# Binding the helical face of a Methylococcus Rap1a protein

The binder covers a largely helical surface of its target, a Rap1a immunity protein domain-containing protein from Methylococcus. Along this surface, aromatic side chains alternate with glycines and alanines, bordered by acidic residues and a partly hydrophobic loop. The binder is a helical miniprotein of 80 residues.

Target sequence: MNIKAIAAGVIWAATMAATPAGAVTVDDFVIHDAKDLADLCATPPSDPAHVAALQFCYGYMQGAYDYYLAERKGPDVEHFVCLPQPEPSREAVARLFIAWLKAHPGHHREAAVEVLFQFGADKWPCPEKKEAATSEPKS

Starting binder: RRLLPLSDRLARTSLDKLERLVEEGRVPAPALSGAFTALAHLSRDPAHRERLQRIARRFIEAYGLSDEQTAQLQERVDAN

Backbone model:
Amino acid sequence: MNIKAIAAGVIWAATMAATPAGAVTVDDFVIHDAKDLADLCATPPSDPAHVAALQFCYGYMQGAYDYYLAERKGPDVEHFVCLPQPEPSREAVARLFIAWLKAHPGHHREAAVEVLFQFGADKWPCPEKKEAATSEPKS
Amino acid sequence: RRLLPLSDRLARTSLDKLERLVEEGRVPAPALSGAFTALAHLSRDPAHRERLQRIARRFIEAYGLSDEQTAQLQERVDAN
């Protein structure tokens, strides 16, 4: 049966690995609006695409956040999302985003990345930065 | 501060991280695809987009993406 380990192992692994995961992930990559992103992030554990869909979801959120941080480096740059320390897990962020979007149906058709940042600003607002003293000259 | 070309330097930092993650090869392919898509949605500068396309080609090669996966990724990073 050791000869069988060579043929059987290769055959079973290659057949199962090659077929389902890659094709399903590609079919679900179209993200236009916030509802598309939330639906991808909400892919249930029973769906064969579950792992790939959540990985895409987490990568999207991380990529957007990394770009946001890169755009806003510096002492005087204004921030509008202030994650707590320690930072929430990607799973927690995704769960909160899904629930938040469900509560805000007016945002469903808006651009996914813009709504994601609106959610972040609502959930983790930064401490009040006092522009009231400067940017509102009261005239 | 007085920081033209600040966005170019900051965008470069984000692209450097993405490139490093591709080179390390430890991030699952769908997660990288998500990050590429987000950066494509955010990038306005042609130079940053061109670099994103180069990193995507490295990703395709290093991870051995299928022709369908490749076409989807290229559509996202080549969008105008």
């Amino acid at each position: 049966m050791n000869i069988k380990a060579i043929a059987a192992g290769v055959i079973w692994a290659a057949t199962m690995a090659a077929t389902p995961a890659g094709a399903v992930t590609v079919d679900d990559f179209v993200i236009h609006d916030a509802k598309d992103l939330a639906d991808l992030c909400a892919t249930p554990p029973s769906d064969p695409a579950h792992v790939a869909a959540l990985q895409f979801c987490y990568g999207y959120m991380q990529g957007a956040y990394d770009y946001y941080l890169a755009e806003r480096k510096g002492p005087d740059v204004e921030h509008f999302v202030c994650l707590p320390q320690p930072e929430p897990s990607r799973e927690a962020v995704a769960r909160l985003f899904i629930a938040w979007l469900k509560a805000h149906p007016g945002h469903h058709r808006e651009a996914a990345v813009e709504v994601l940042f609106q959610f972040g600003a609502d959930k983790w607002p930064c401490p009040e930065k006092k522009e009231a003293a400067t940017s509102e000259p009261k005239s | 501060r007085r920081l033209l070309p600040l966005s170019d330097r900051l965008a470069r930092t984000s692209l450097d991280k993405l490139e490093r993650l591709v080179e390390e090869g430890r991030v699952p392919a769908p997660a990288l695809s998500g990050a590429f898509t987000a950066l494509a949605h955010l990038s306005r500068d042609p130079a940053h987009r061109e670099r994103l396309q180069r990193i995507a080609r490295r990703f395709i090669e290093a991870y051995g993406l299928s022709d369908e996966q490749t076409a989807q990724l290229q559509e996202r990073v080549d969008a105008n």

All structures and binding outcomes here are computer predictions, not measurements. Each round makes one or more swaps in the binder and is compared with the baseline, the best design up to that point.

## Helices 1 and 2 against the target's tyrosines

Round 1 makes the swap A38->Q, and predicted affinity falls sharply. In the starting design, A38 on helix 2 rests against the target's Y60 and A64. With glutamine there, no reliable complex emerges, which suggests that a space suited to a methyl group cannot take a longer, polar side chain.

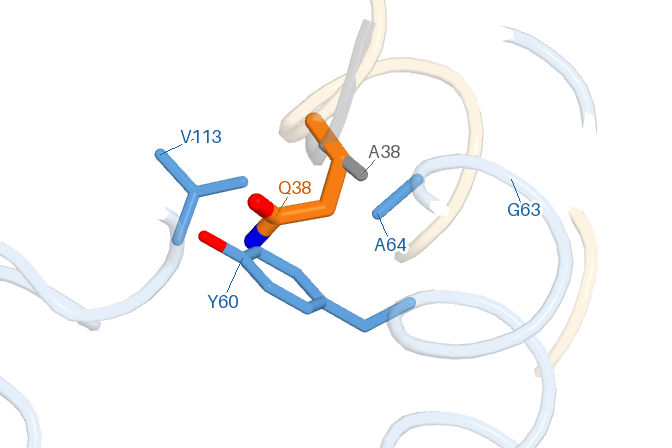
A38->Q laid onto the earlier pose, with the old side chain in gray, the new one in orange and target residues Y60, G63, A64 and V113 in blue. Throughout, dashed lines are the polar contacts of just the one model drawn; the text goes by what most predictions agree on, which may be fewer bonds.

Round 2, A11->Y, is strongly disfavored by the calculation. A11 on helix 1 touches the target's Y67, and the variant cannot be placed with confidence. Aromatic rings can stack, but only given room, which is probably lacking here.

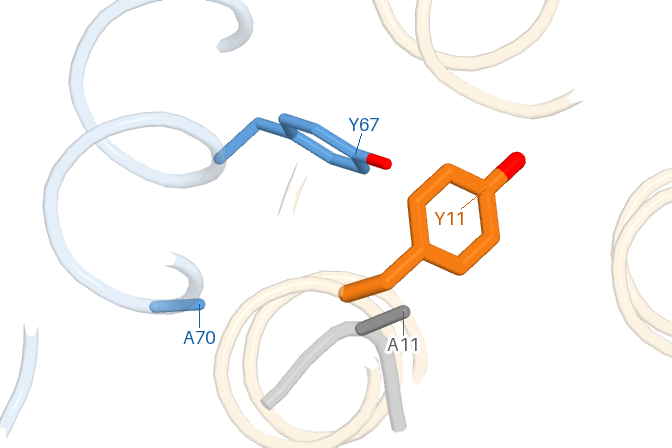
A11->Y laid onto the earlier pose, beside target Y67 and A70.

In round 3, A38->R + E68->T is predicted to bind far more weakly. E68 on helix 4 touches target V26 and lies near the like-charged target D27, so threonine could ease a repulsion, but the variant has no dependable pose. Crowding at position 38 would agree with round 1, although the two swaps are not separated.

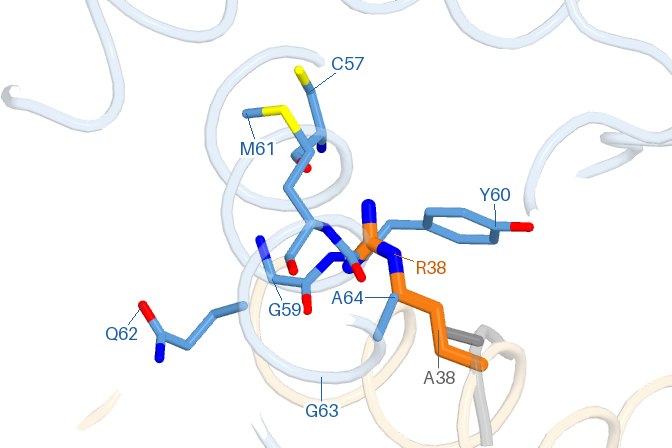
A38->R laid onto the earlier pose, among target residues including G59, Y60, G63 and A64.

## The start of helix 2 and its loop

Round 4 combines S14->L + P30->V, and predicted affinity decreases steeply. In the baseline, S14 on helix 1 meets target Y67, while P30 sits against target A52, Q55 and F56. The variant finds no convincing placement. Added bulk at 14 or a branched residue in place of the proline could each be responsible.

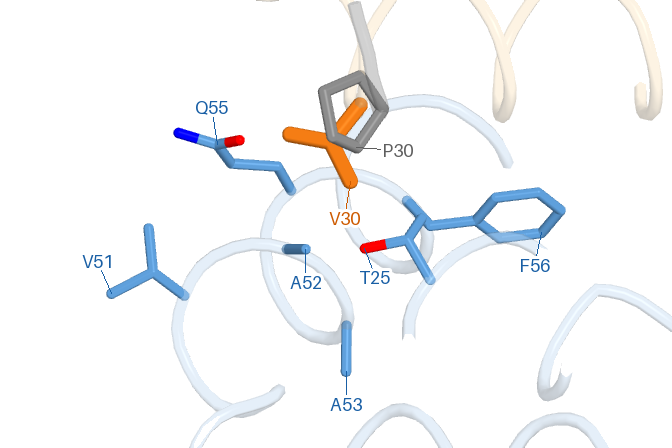
P30->V laid onto the earlier pose, near target A52, Q55 and F56.

Round 5 tries P30->W alone, and the calculation heavily disfavors it. Proline's fit against target A52, Q55 and F56 gives way to an uncertain complex. As the starting design sits on the target, there seems to be no room for an indole ring.

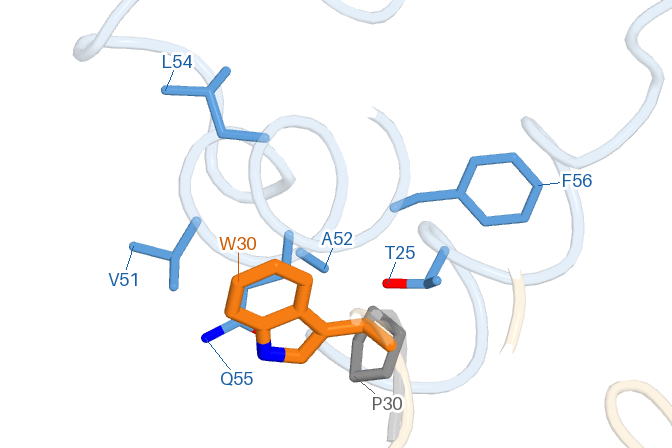
P30->W laid onto the earlier pose, near target A52, Q55 and F56.

With P28->H + A31->K, round 6 is predicted to bind more weakly. H28 in the loop keeps proline's contact with target Q55. K31 also keeps its Q55 contact, reaches target G59 and hydrogen bonds to target Q62. However, its positive charge lies near target R90, and the binder's K17 stops packing against target D66. These costs may outweigh the new bond, and the starting design remains the baseline.

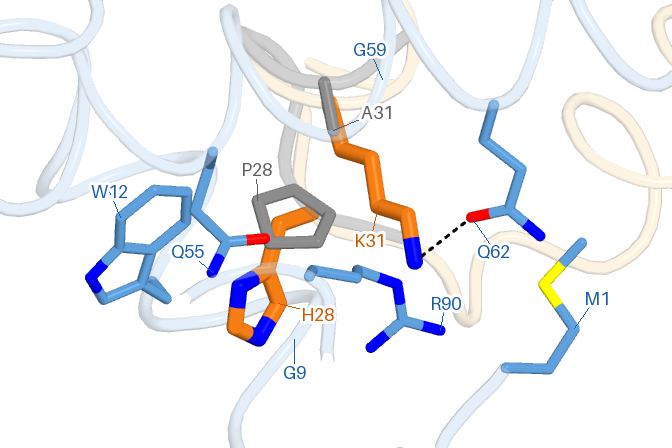
P28->H + A31->K, with target residues including Q55, G59, Q62 and R90.

## Helix 4 and the target's loop

Round 7 introduces R76->Q, and predicted affinity rises greatly. Arginine lies against target F29 and hydrogen bonds to its backbone, whereas the shorter, neutral glutamine rests on target V30 and I31.

The whole binder shifts. Its L3 reaches target Q118, its E75 meets target V30, and its Q72 hydrogen bonds to the backbone of target V26. Meanwhile, P30 leaves target F56 and A35 loses a backbone hydrogen bond with target G59. The benefit may therefore come from the new seating as much as from glutamine's own contacts. This variant becomes the baseline.

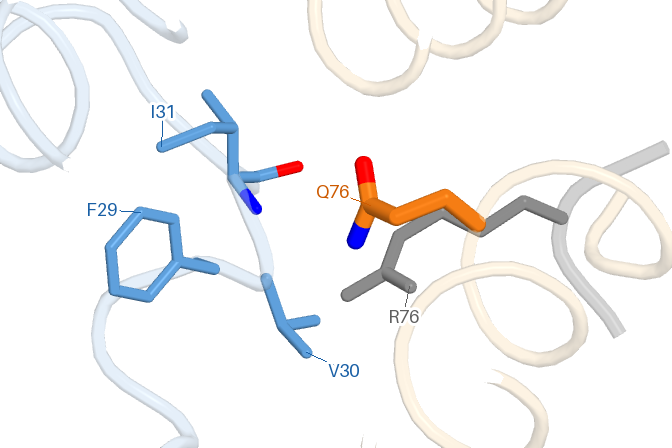
R76->Q beside target F29, V30 and I31.

## The contact face of helix 2

Round 8 tests G34->V, which is predicted to bind much more weakly. G34 only grazes target F56, G59 and Y60, and the valine variant yields no trustworthy pose. Sparse contacts need not mean spare room: glycine probably lets the two helices approach closely.

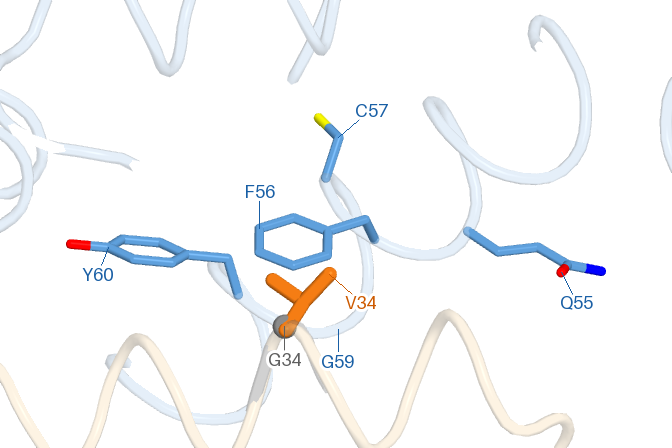
G34->V laid onto the earlier pose, facing target F56, G59 and Y60.

In round 9, P30->W + A35->Y increases predicted affinity. Where proline touches target A52 and Q55, tryptophan spreads over target V26, F29, A52 and F56, a hydrophobic patch suited to a broad ring. A35 hardly reaches the target, but Y35 lies along target Q62, G63 and D66 and hydrogen bonds to D66. The pose shifts again, bringing A38 against target G63 and moving Q72's hydrogen bond from the backbone of target V26 to that of F29.

Both swaps join the baseline. Compare round 5, where the same tryptophan is disfavored: Q76, Y35 or both presumably allow a seating that accommodates it.

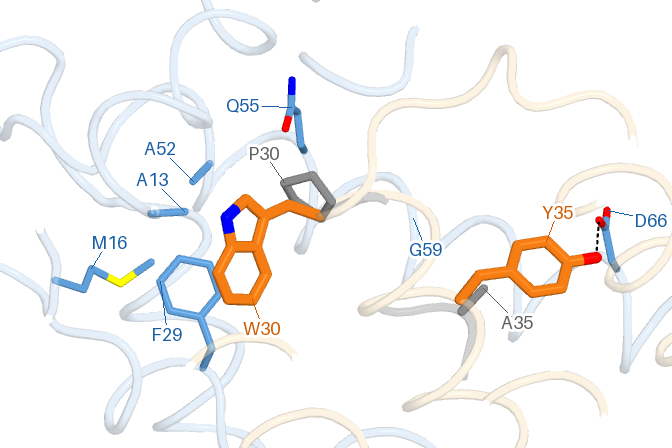
P30->W + A35->Y, with target residues including F29, A52, Q55, G59 and D66.

Round 10 makes the swap G34->F, and predicted affinity falls a long way. Glycine's light contact with target F56, G59 and Y60 is replaced by a complex too uncertain to interpret. Even with aromatic neighbours on offer, the ring apparently fits no better than valine.

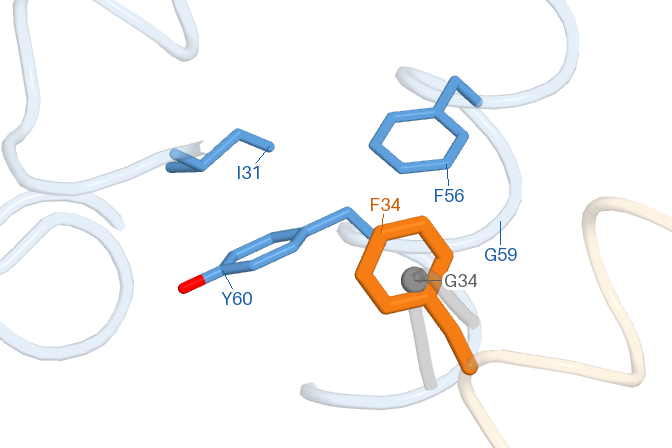
G34->F with target I31, F56, G59 and Y60.

Round 11, W30->A, is predicted to bind more weakly. Alanine retains target A52 but gives up V26, F29 and F56. This single swap shows that tryptophan contributes in the present baseline, most likely by covering that hydrophobic patch.

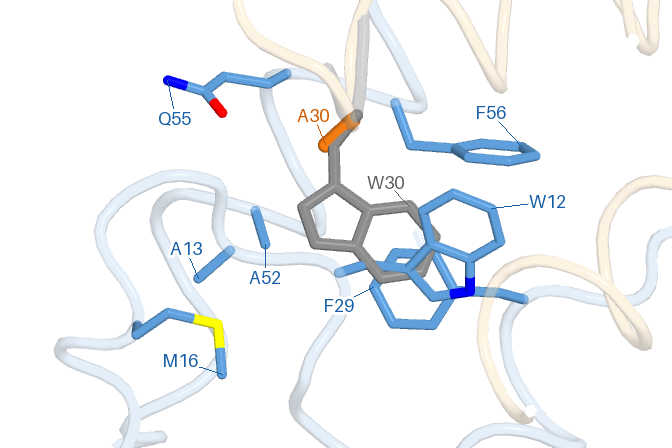
W30->A, with target residues including F29, A52, Q55 and F56.

## Helix 1 and the N-terminal loop

Round 12 brings L10->A, and the design is predicted to bind more tightly. Leucine on helix 1 touches target A70 and E71, and alanine keeps both while adding Y67. The binder's L4 also settles against target Y67, Y68 and E71, although A38 loses touch with target A64. The smaller side chain seems to let this end of the binder draw closer. A10 is carried into the baseline.

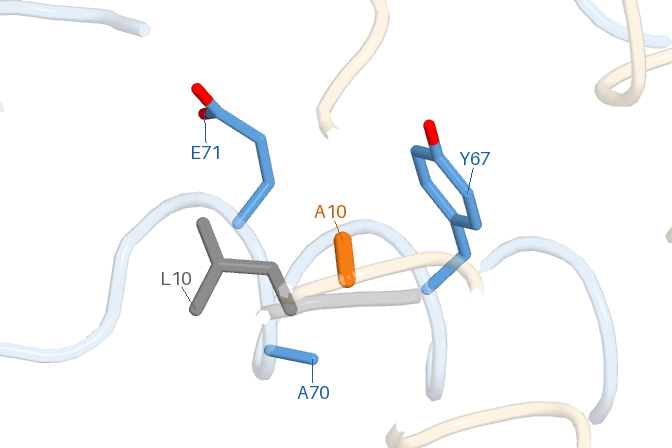
L10->A against target Y67, A70 and E71.

In round 13 the swap is A10->Y, and predicted affinity decreases. Tyrosine touches target A70 and E71 but not Y67. The binder's L4 parts from target R72, and its R9 loses a hydrogen bond to the backbone of target A70. Q76 gains packing and a hydrogen bond with target I31, evidently too little to compensate. As with leucine, bulk at 10 probably holds the neighbouring residues away.

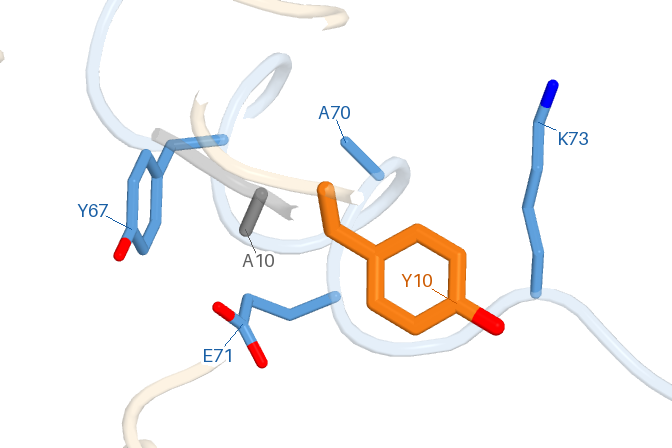
A10->Y with target Y67, A70, E71 and K73.

Round 14 tries L3->V, leaving predicted affinity about the same. Leucine in the N-terminal loop lies against target F80, F117 and Q118, while valine meets E114 instead. Also lost are R2's salt bridge with target E114, L4's contact with target R72 and S7's backbone hydrogen bond to target Y67. The contacts do not explain why this costs so little. The baseline keeps L3.

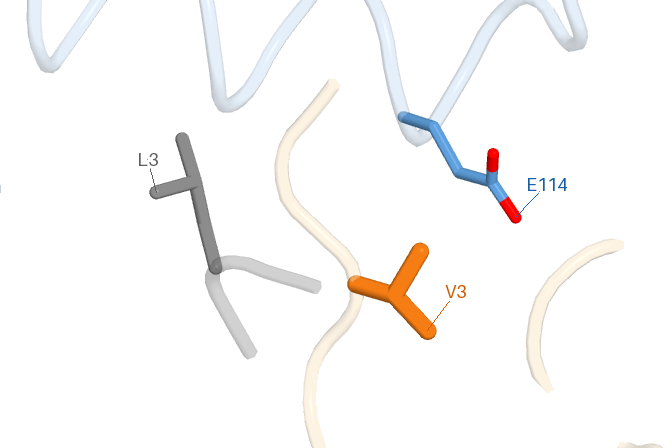
L3->V near target E114, with the old binder laid onto the new pose.

Round 15, S14->A, is neither favored nor disfavored by the calculation. Serine only brushes target D66 and Y67, and alanine makes no consistent contact, so the hydroxyl appears to add little. S14 stays.

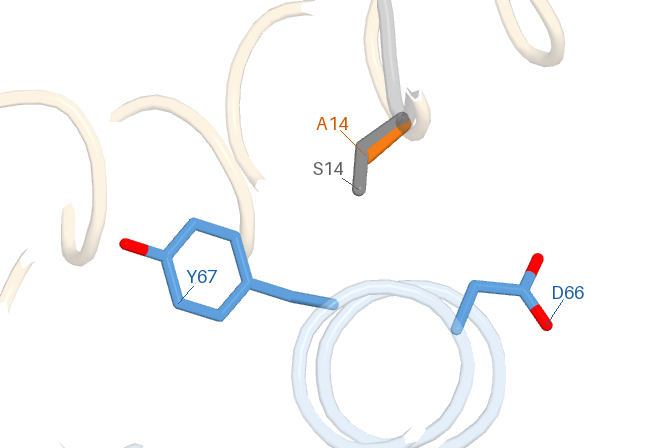
S14->A near target D66 and Y67.

## Helix 2 beside the target's Q55 and F56

Round 16 pairs A31->N + G34->I, and predicted affinity falls drastically. In the baseline, A31 touches target Q55 and G34 skims target F56, G59 and Y60. The variant has no credible pose. Isoleucine is the likelier cause, given valine and phenylalanine at the same position, but asparagine is not tested alone.

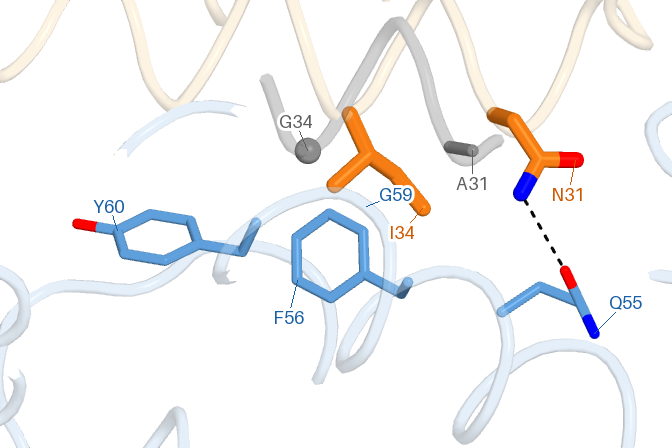
A31->N + G34->I with target Q55, F56, G59 and Y60.

With S33->L in round 17, predicted affinity is essentially unchanged. Either side chain rests on target F56. The binder's L6 and S14 gain contact with target Y67 and its W30 with target V24, while its E68 and Q72 lose target V26. Gains and losses plausibly cancel, and the baseline retains S33.

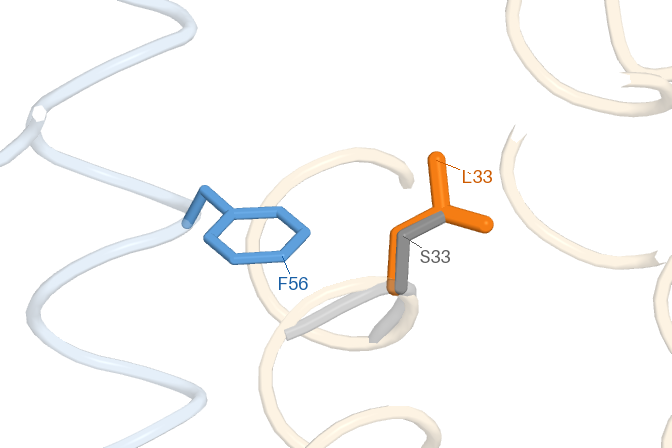
S33->L against target F56.

## What the interface asks of a binder

The best design of the series is that of round 12, which carries L10->A + P30->W + A35->Y + R76->Q. It is predicted to bind far more tightly than the start, and its interface is modelled with confidence.

Final binder: RRLLPLSDRAARTSLDKLERLVEEGRVPAWALSGYFTALAHLSRDPAHRERLQRIARRFIEAYGLSDEQTAQLQEQVDAN

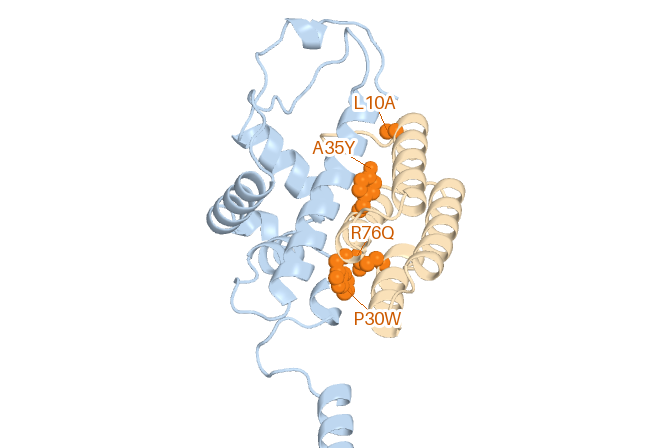
The whole final complex, with the target in pale blue, the binder in pale orange and the side chains that differ from the start as orange spheres.

The predictions favor a helix 2 with small residues at its centre, G34 and A38, where it passes the target's G59, Y60 and G63. Larger side chains surround them: W30 covers target F29, A52 and F56, and Y35 hydrogen bonds to target D66. Tryptophan is favored only in the designs that also carry Q76 and Y35, and tyrosine's own contribution is never isolated. The binder's T37, H41 and L42, which are not varied, extend this face over target F56, Y60, Y67 and V113.

On one flank, the calculation prefers glutamine to arginine at 76, beside target V30. On the other, it prefers alanine at 10, with the binder's L4 lying against target Y67 and Y68 and its K17 forming a salt bridge with target D66. Binder positions 3, 14 and 33 tolerate the swaps tried without predicted gain.

The predictions argue against larger side chains at binder positions 10, 11, 34 and 38, against trimming W30 once it is seated and, more tentatively, against a positive charge at 31 near target R90.